The starting design was a 70-residue minibinder of four helices, lying against a mostly helical face of its target, the transcriptional repressor NrdR from the FCB group of bacteria. All the structures and effects described here were predicted by computer, and none was tested in the laboratory.

Target sequence: MKCPQCDQPDTRVIDSRPLTKEIGIRRRRECSACGYRFTTYEYIALSPVLVIKSNGTREEFNREKLMHSIQLSCTKRPVSLKTIQNITLEIEQKIEQLGLSEVKSSFIGEEVIHRLRQIDKVAYIRFASVYHEFKDVTEFKEEIKVLEENA

Starting binder sequence: MSEAEREFERAAEAYLRDLRRAGRRARARGLSAYEFLVSPEARRIIARYFGAELGDAWDDFVEELREEFQ

Structure prediction before any mutation:
């Protein structure tokens, strides 16, 4: 790892400690060239999760896109940005806990609905109105696809 | 839970039921979810239960979620 002070590649780990509340390692490092000491954090690199859209296409899960959808539902509502960020992180963590390479967009939608129902009733209704309509179309398309495959 | 909260919950449940029922009928006629949600019929149901409160930026909100779930 390059030293952030002098750019020399010869830095070494002088201390390592597991993080207490997260999966990761905190490391203290020292540059052999200039003696500069710095701290790095190492986390497990997660494979991308693909979201299966209602039209059958796949898109990489995007935390910012999910957060933006939640923010839009909360327009003019007394819901803090911190609350919206927490909901987004909780859903992301639940997706990671599944351990799957792909997840249906309907799974994400149900997770958002569950949390918004507890946070703000208007935001919940805005999201649920749209989500149920698109979910119903998805279920209809899937039923037709099964019939065509069995025909 | 206050009386106002109970009244809101009842209205929300009736609204979502009515909207989903109308949406199913619209799909039987060949409308997409987007076409239904921005239709006069959907807007009348929204207005019946909530007036203009849900109408602010509704078309933009529907379009944004269309990309998320379509």
């Amino acid at each position: 790892m390059k030293c952030p002070q002098c750019d020399q590649p010869d830095t070494r780990v002088i201390d390592s400690r597991p993080l207490t509340k997260e999966i990761g390692i905190r490391r203290r490092r020292e540059c052999s060239a200039c003696g500069y000491r710095f701290t790095t954090y190492e986390y497990i690199a997660l494979s991308p999760v693909l979201v299966i859209k209602s039209n059958g296409t796949r898109e990489e899960f995007n935390r910012e896109k999910l957060m933006h959808s939640i923010q839009l539902s909360c327009t003019k509502r007394p819901v803090s940005l911190k609350t919206i960020q927490n909901i987004t992180l909780e859903i992301e963590q639940k997706i990671e806990q599944l351990g799957l390479s792909e997840v249906k967009s309907s799974f994400i939608g149900e997770e958002v609905i569950h949390r918004l129902r507890q946070i703000d009733k208007v935001a919940y209704i805005r999201f649920a109105s749209v989500y149920h309509e698109f979910k119903d179309v998805t279920e209809f398309k899937e039923e037709i696809k099964v019939l065509e495959e069995n025909a | 839970m206050s009386e106002a909260e109970r009244e809101f919950e009842r209205a929300a449940e009736a609204y979502l039921r009515d909207l989903r029922r109308a949406g199913r009928r619209a799909r039987a006629r060949g409308l997409s979810a987007y076409e239904f949600l921005v239709s006069p019929e959907a807007r009348r149901i929204i207005a019946r239960y909530f007036g203009a409160e849900l109408g602010d930026a509704w078309d933009d909100f529907v379009e944004e979620l269309r990309e998320e779930f379509q």

The binder gathered around the target stretch from K121 to V137. Its first helix ran along that stretch, with salt bridges near either end. Its second helix met target V130, E133 and F134, and its third met I125. Its fourth crossed target L72 and V130 and ended near K53 and S54.

The first round, F50Y, was predicted to be harmful. In the binder's third helix, F50 had rested against target I125, whereas the tyrosine variant could not be placed reliably. The added hydroxyl may have been unwelcome in nonpolar surroundings, though there were no trustworthy contacts to confirm it. The starting sequence remained the working design.

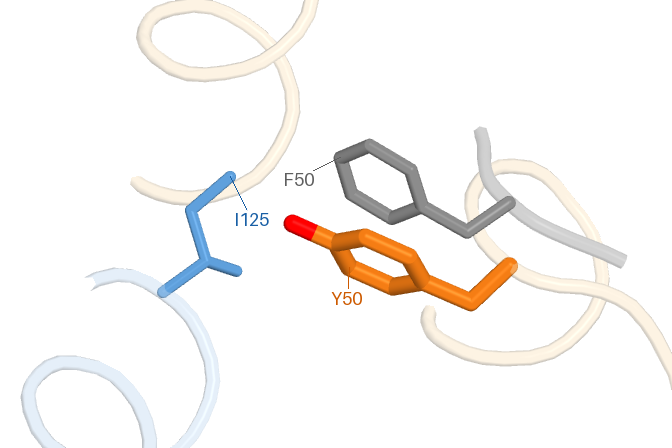
F50Y is overlaid on the earlier pose near target I125, with the old side chain gray, the new one orange and the target residue blue. The close-ups each come from a single predicted structure, whose polar contacts are dashed; the description keeps to bonds found in a majority of the models.

Next came L37E, which was predicted to be very harmful. From the second helix, L37 had covered target V130, E133 and F134, and with glutamate there the model found no convincing arrangement. The mutation probably took a greasy partner from V130 and F134 while bringing a negative charge up to E133.

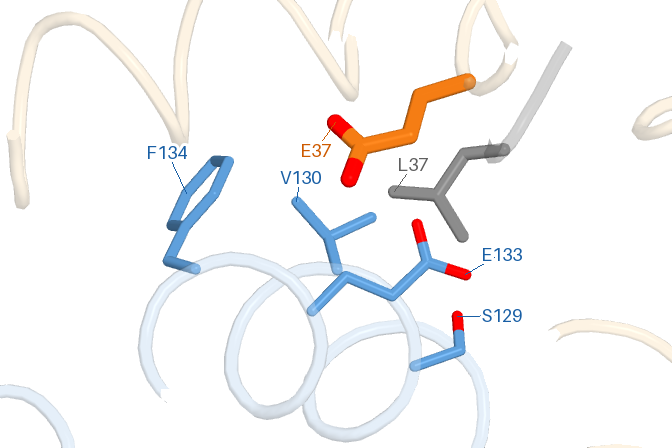
L37E is shown with target S129, V130, E133 and F134.

V62L, in the fourth helix, was predicted to be harmless but brought no gain, so it was dropped. Valine had only grazed target V130 and F134, and leucine found no lasting partner. The binder settled differently, with its F8 and A12 reaching target Y124 while other contacts lapsed, including the salt bridge from its R20 to target D136.

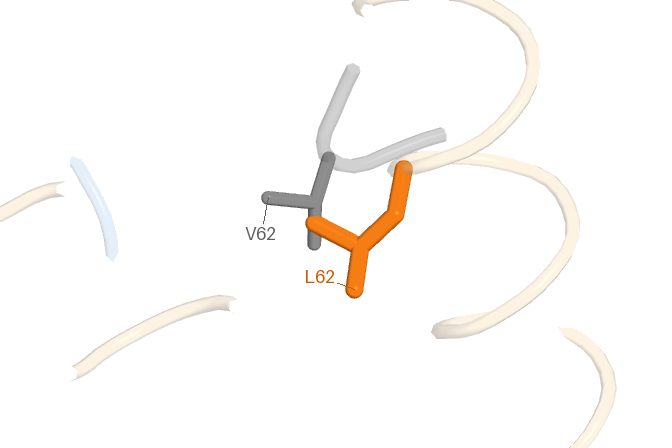
V62L is shown with the old binder overlaid on the new pose and no target residue near enough to draw.

For F61S, the prediction was essentially no change. F61, also in the fourth helix, had lain among target L72, S73, R126 and V130. Serine gave up those contacts, while binder E68 gained a hydrogen bond to target S69. Either that compensated, or the ring had contributed less than its position suggested. The working design kept phenylalanine.

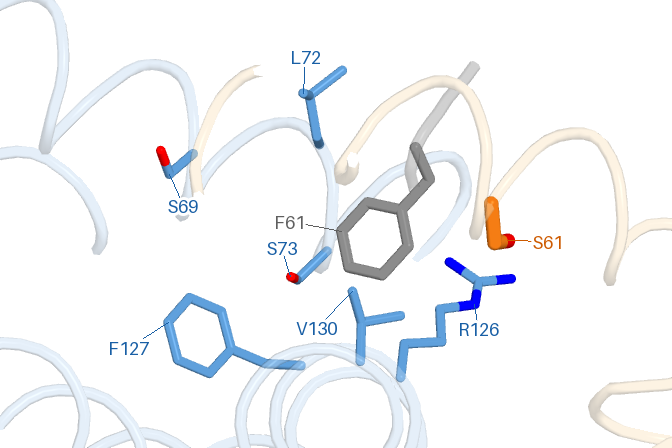
F61S appears among target S69, L72, S73, R126, F127 and V130.

The charge reversal R27E was predicted to be neutral and was not kept. In the first helix, R27 had formed salt bridges with target E133 and D136 and touched V137. Glutamate held none of these. The bridges were perhaps worth little, as often happens when water competes for charged groups.

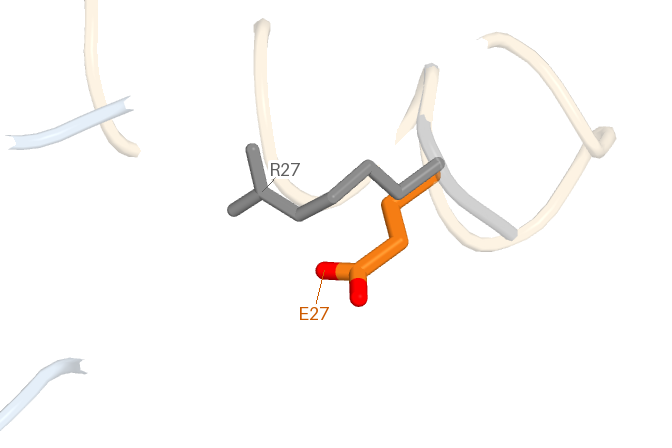
R27E is shown with the old binder laid over the new pose, without any target residue in drawing range.

The following round, F61L, was predicted to be helpful. Leucine kept the contacts with target L72, R126 and V130, letting go of S73. More of the fourth helix now engaged, with binder A57 meeting target T75, D60 meeting L72, and E64 meeting S69. Leucine plausibly let the helix sit more comfortably than the ring had, while retaining nonpolar contact that serine could not offer. F61L entered the working design.

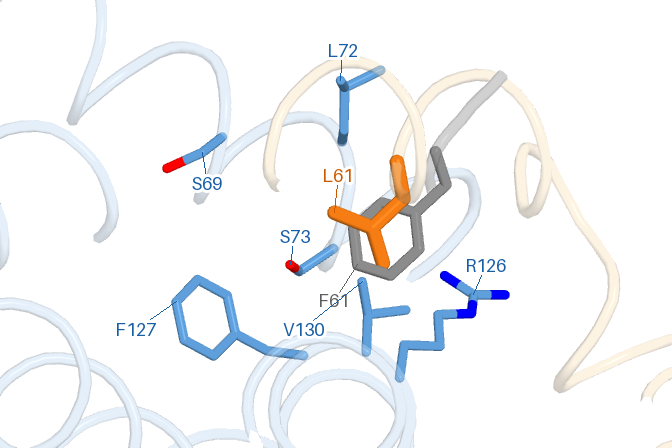
F61L is shown with nearby target residues, including L72, S73, R126 and V130.

I46Y came out as helpful in the prediction. Isoleucine at this third-helix position had made no consistent contact with the target, but the longer tyrosine reached I125. Binder L16, W58 and V62 also picked up target A128, R126 and F134, respectively, although L54 lost R126. Fuller cover of the hydrophobic I125 was a likely reason for the gain, and the mutation was carried forward alongside F61L.

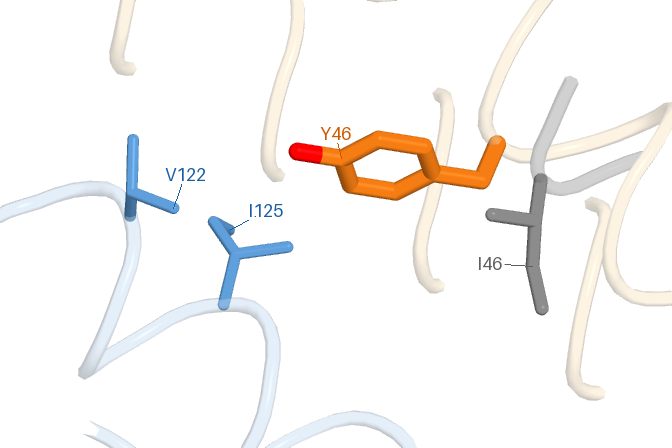
I46Y appears beside target V122 and I125.

L61F, which restored the original residue, was predicted to be harmful. The ring touched target S73 and F127 as well as leucine's partners, yet binder A57 and D60 lost their hold on target T75 and L72. Those contacts had arrived with leucine, supporting the idea that a bulky residue here made its own contacts at its neighbors' expense. Leucine stayed.

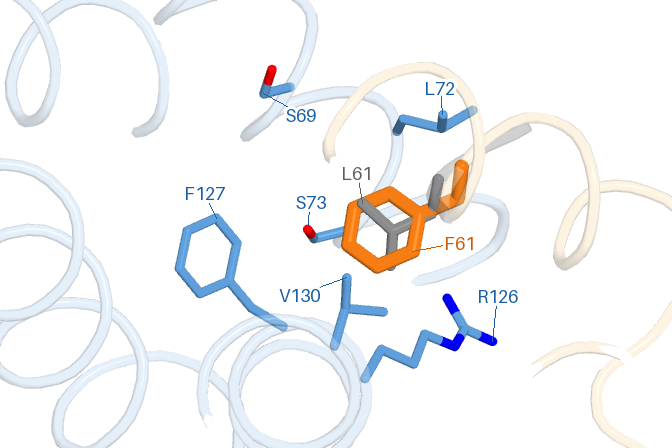
L61F is shown amid target S69, L72, S73, R126, F127 and V130.

The model predicted F69N to be severely harmful. Near the binder's C terminus, F69 had nestled among target S105, G109, F127 and Y131, with a backbone hydrogen bond to S54. Asparagine maintained none of this, and the binder moved, losing distant salt bridges to target K121 and D136. The ring seemed to be an anchor that a small polar amide could not replace.

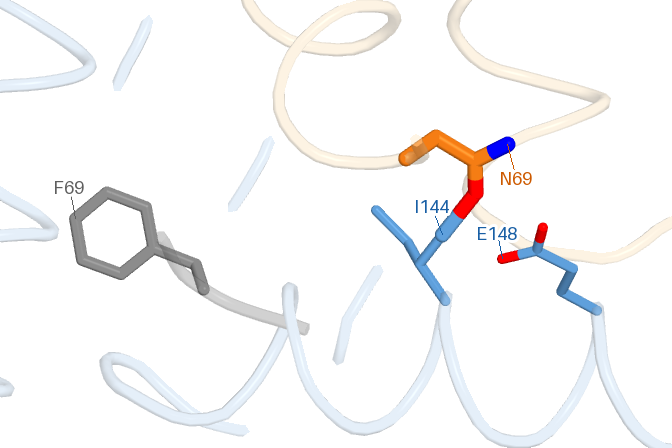
F69N is shown near target I144 and E148, with the old binder superimposed on the new pose.

E67W, in the same helix, was predicted to do harm. Glutamate and tryptophan both made a backbone hydrogen bond to target K53, so the contacts did not explain the result. One possibility was that a negative charge suited the nearby target lysines better than a large ring did.

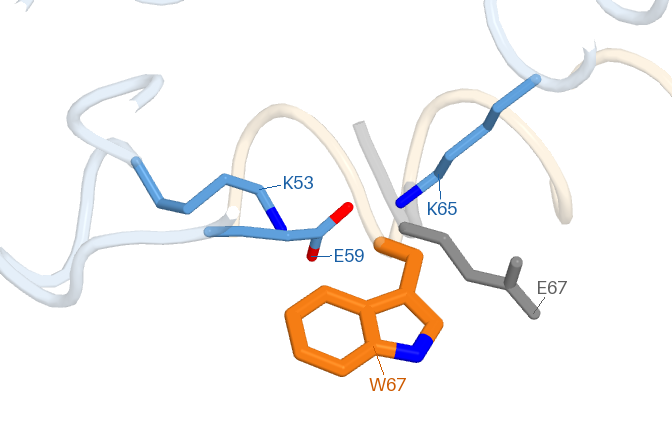
E67W appears with target K53, E59 and K65.

Then came G23Y, predicted to be strongly harmful. Glycine in the first helix had just brushed target E133. Tyrosine pressed against that residue, but binder R27 lost its salt bridge to it, and binder L16 and R20 lost target A128 and H132. Since R27's bridges had earlier seemed dispensable, crowding of the helix was a likelier cause than the broken bridge alone.

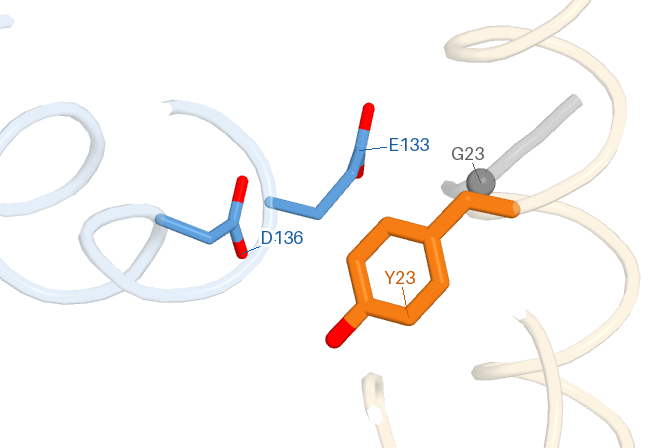
G23Y is shown beside target E133 and D136.

With F50N, the predicted effect was very harmful. Asparagine lost phenylalanine's contact with target I125, and binder W58 and V62 came away from target R126 and F134. Taken with the tyrosine result, this suggested that position 50 needed a fully nonpolar side chain, perhaps to support the binder's own fold as well as to cover the target.

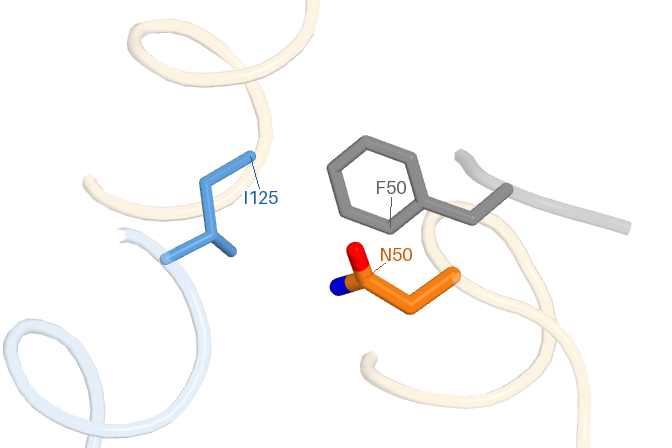
F50N appears near target I125, with the old binder overlaid on the new pose.

L61I was predicted to be harmful. Where leucine had reached target L72, R126 and V130, its isomer held only L72, and binder E64 lost a hydrogen bond to target H68. The two side chains are alike in size and greasiness, so shape probably mattered, with isoleucine branching closer to the backbone. The working design still carried only I46Y+F61L.

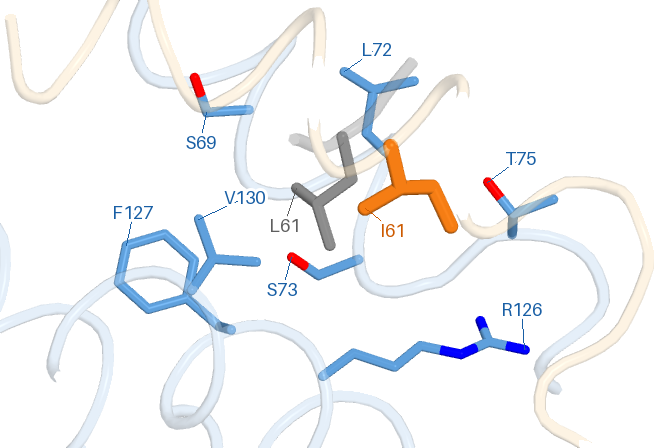
L61I is shown with surrounding target residues, including L72, T75, R126 and V130.

The next mutation, L16F, was predicted to be helpful. Leucine in the first helix had been touching target A128, whereas phenylalanine spread across Y124, I125, A128 and H132. Binder F8 also reached target Y124, and binder D56 formed a salt bridge with target K76, while E9 lost its bridge to K121. The broad ring apparently suited this partly aromatic surface, where the small A128 left room for it. L16F joined the working design.

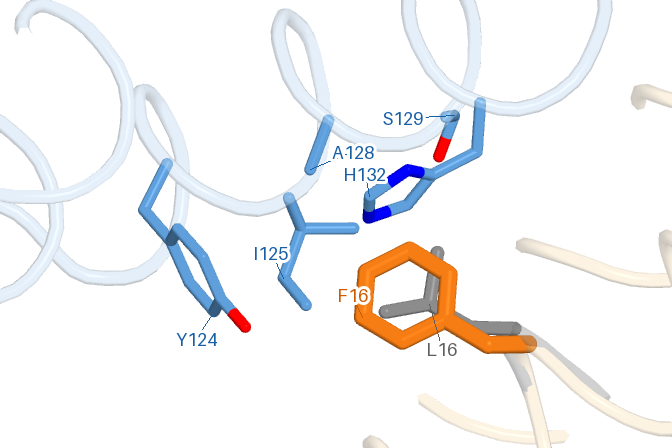
L16F appears against target Y124, I125, A128, S129 and H132.

A12L, one helical turn away, was harmless in the prediction, though no improvement. Alanine had scarcely reached target I125, and leucine contacted both Y124 and I125. However, binder F8 lost Y124 and binder F16 lost I125, so the larger residue seemed merely to take over surface already covered. Alanine was retained.

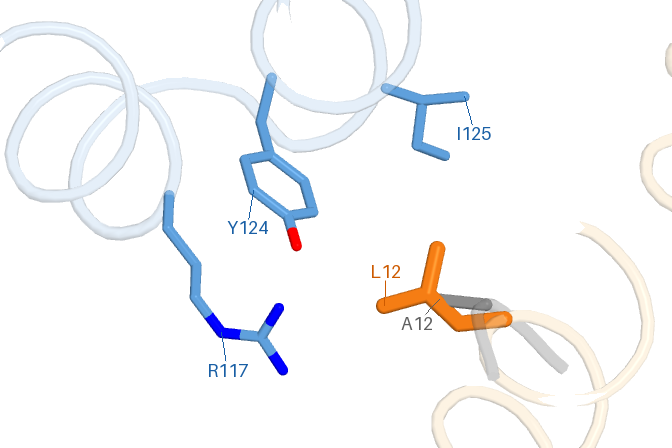
A12L is shown with target R117, Y124 and I125.

L37R was predicted to be highly harmful. Arginine made a salt bridge with target E133 and a hydrogen bond to the backbone of S129, but abandoned leucine's contacts with V130 and F134. Both a negative and a positive residue had now fared badly here, suggesting that nonpolar cover mattered more than pairing with the nearby charge.

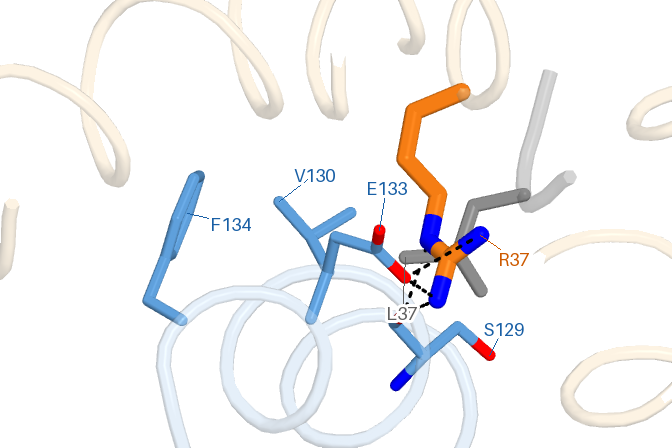
L37R appears among target S129, V130, E133 and F134.

The best design overall was therefore L16F+I46Y+F61L. It was predicted to be far better than the start, and its interface was modelled with confidence.

Final binder sequence: MSEAEREFERAAEAYFRDLRRAGRRARARGLSAYEFLVSPEARRIYARYFGAELGDAWDDLVEELREEFQ

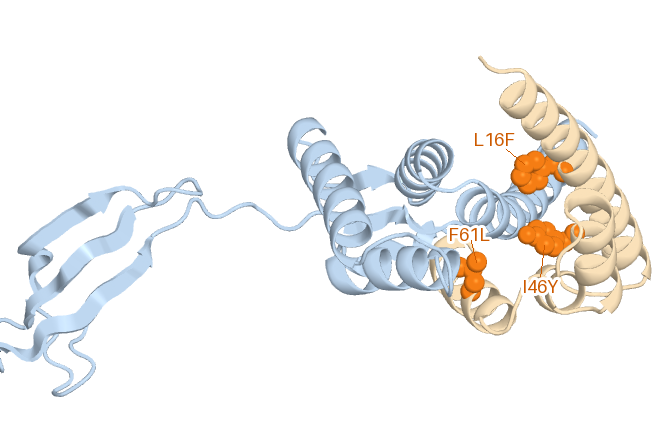
The final complex is shown with the target pale blue, the binder pale orange and the side chains of L16F+I46Y+F61L as orange spheres.

What the predictions favored against this target was well-fitted hydrophobic cover from target Y124 to F134. On the binder, that meant aromatic rings around target I125 and A128, with phenylalanine at 16 and 50 and tyrosine at 46. It also meant leucine at 37 over target V130 and F134, and phenylalanine at 69 beside target F127 and Y131. At binder position 61, between target L72 and V130, leucine was the best of the residues tried.

The predictions argued against charge at binder position 37, added polarity at 50 or 69, a bulky replacement for G23, and tryptophan for E67. Larger side chains at 12 and 62 added nothing, and the salt bridges from 27 appeared expendable. Extra bulk was favored where it reached more hydrophobic surface and still left the neighboring residues room to sit against the target.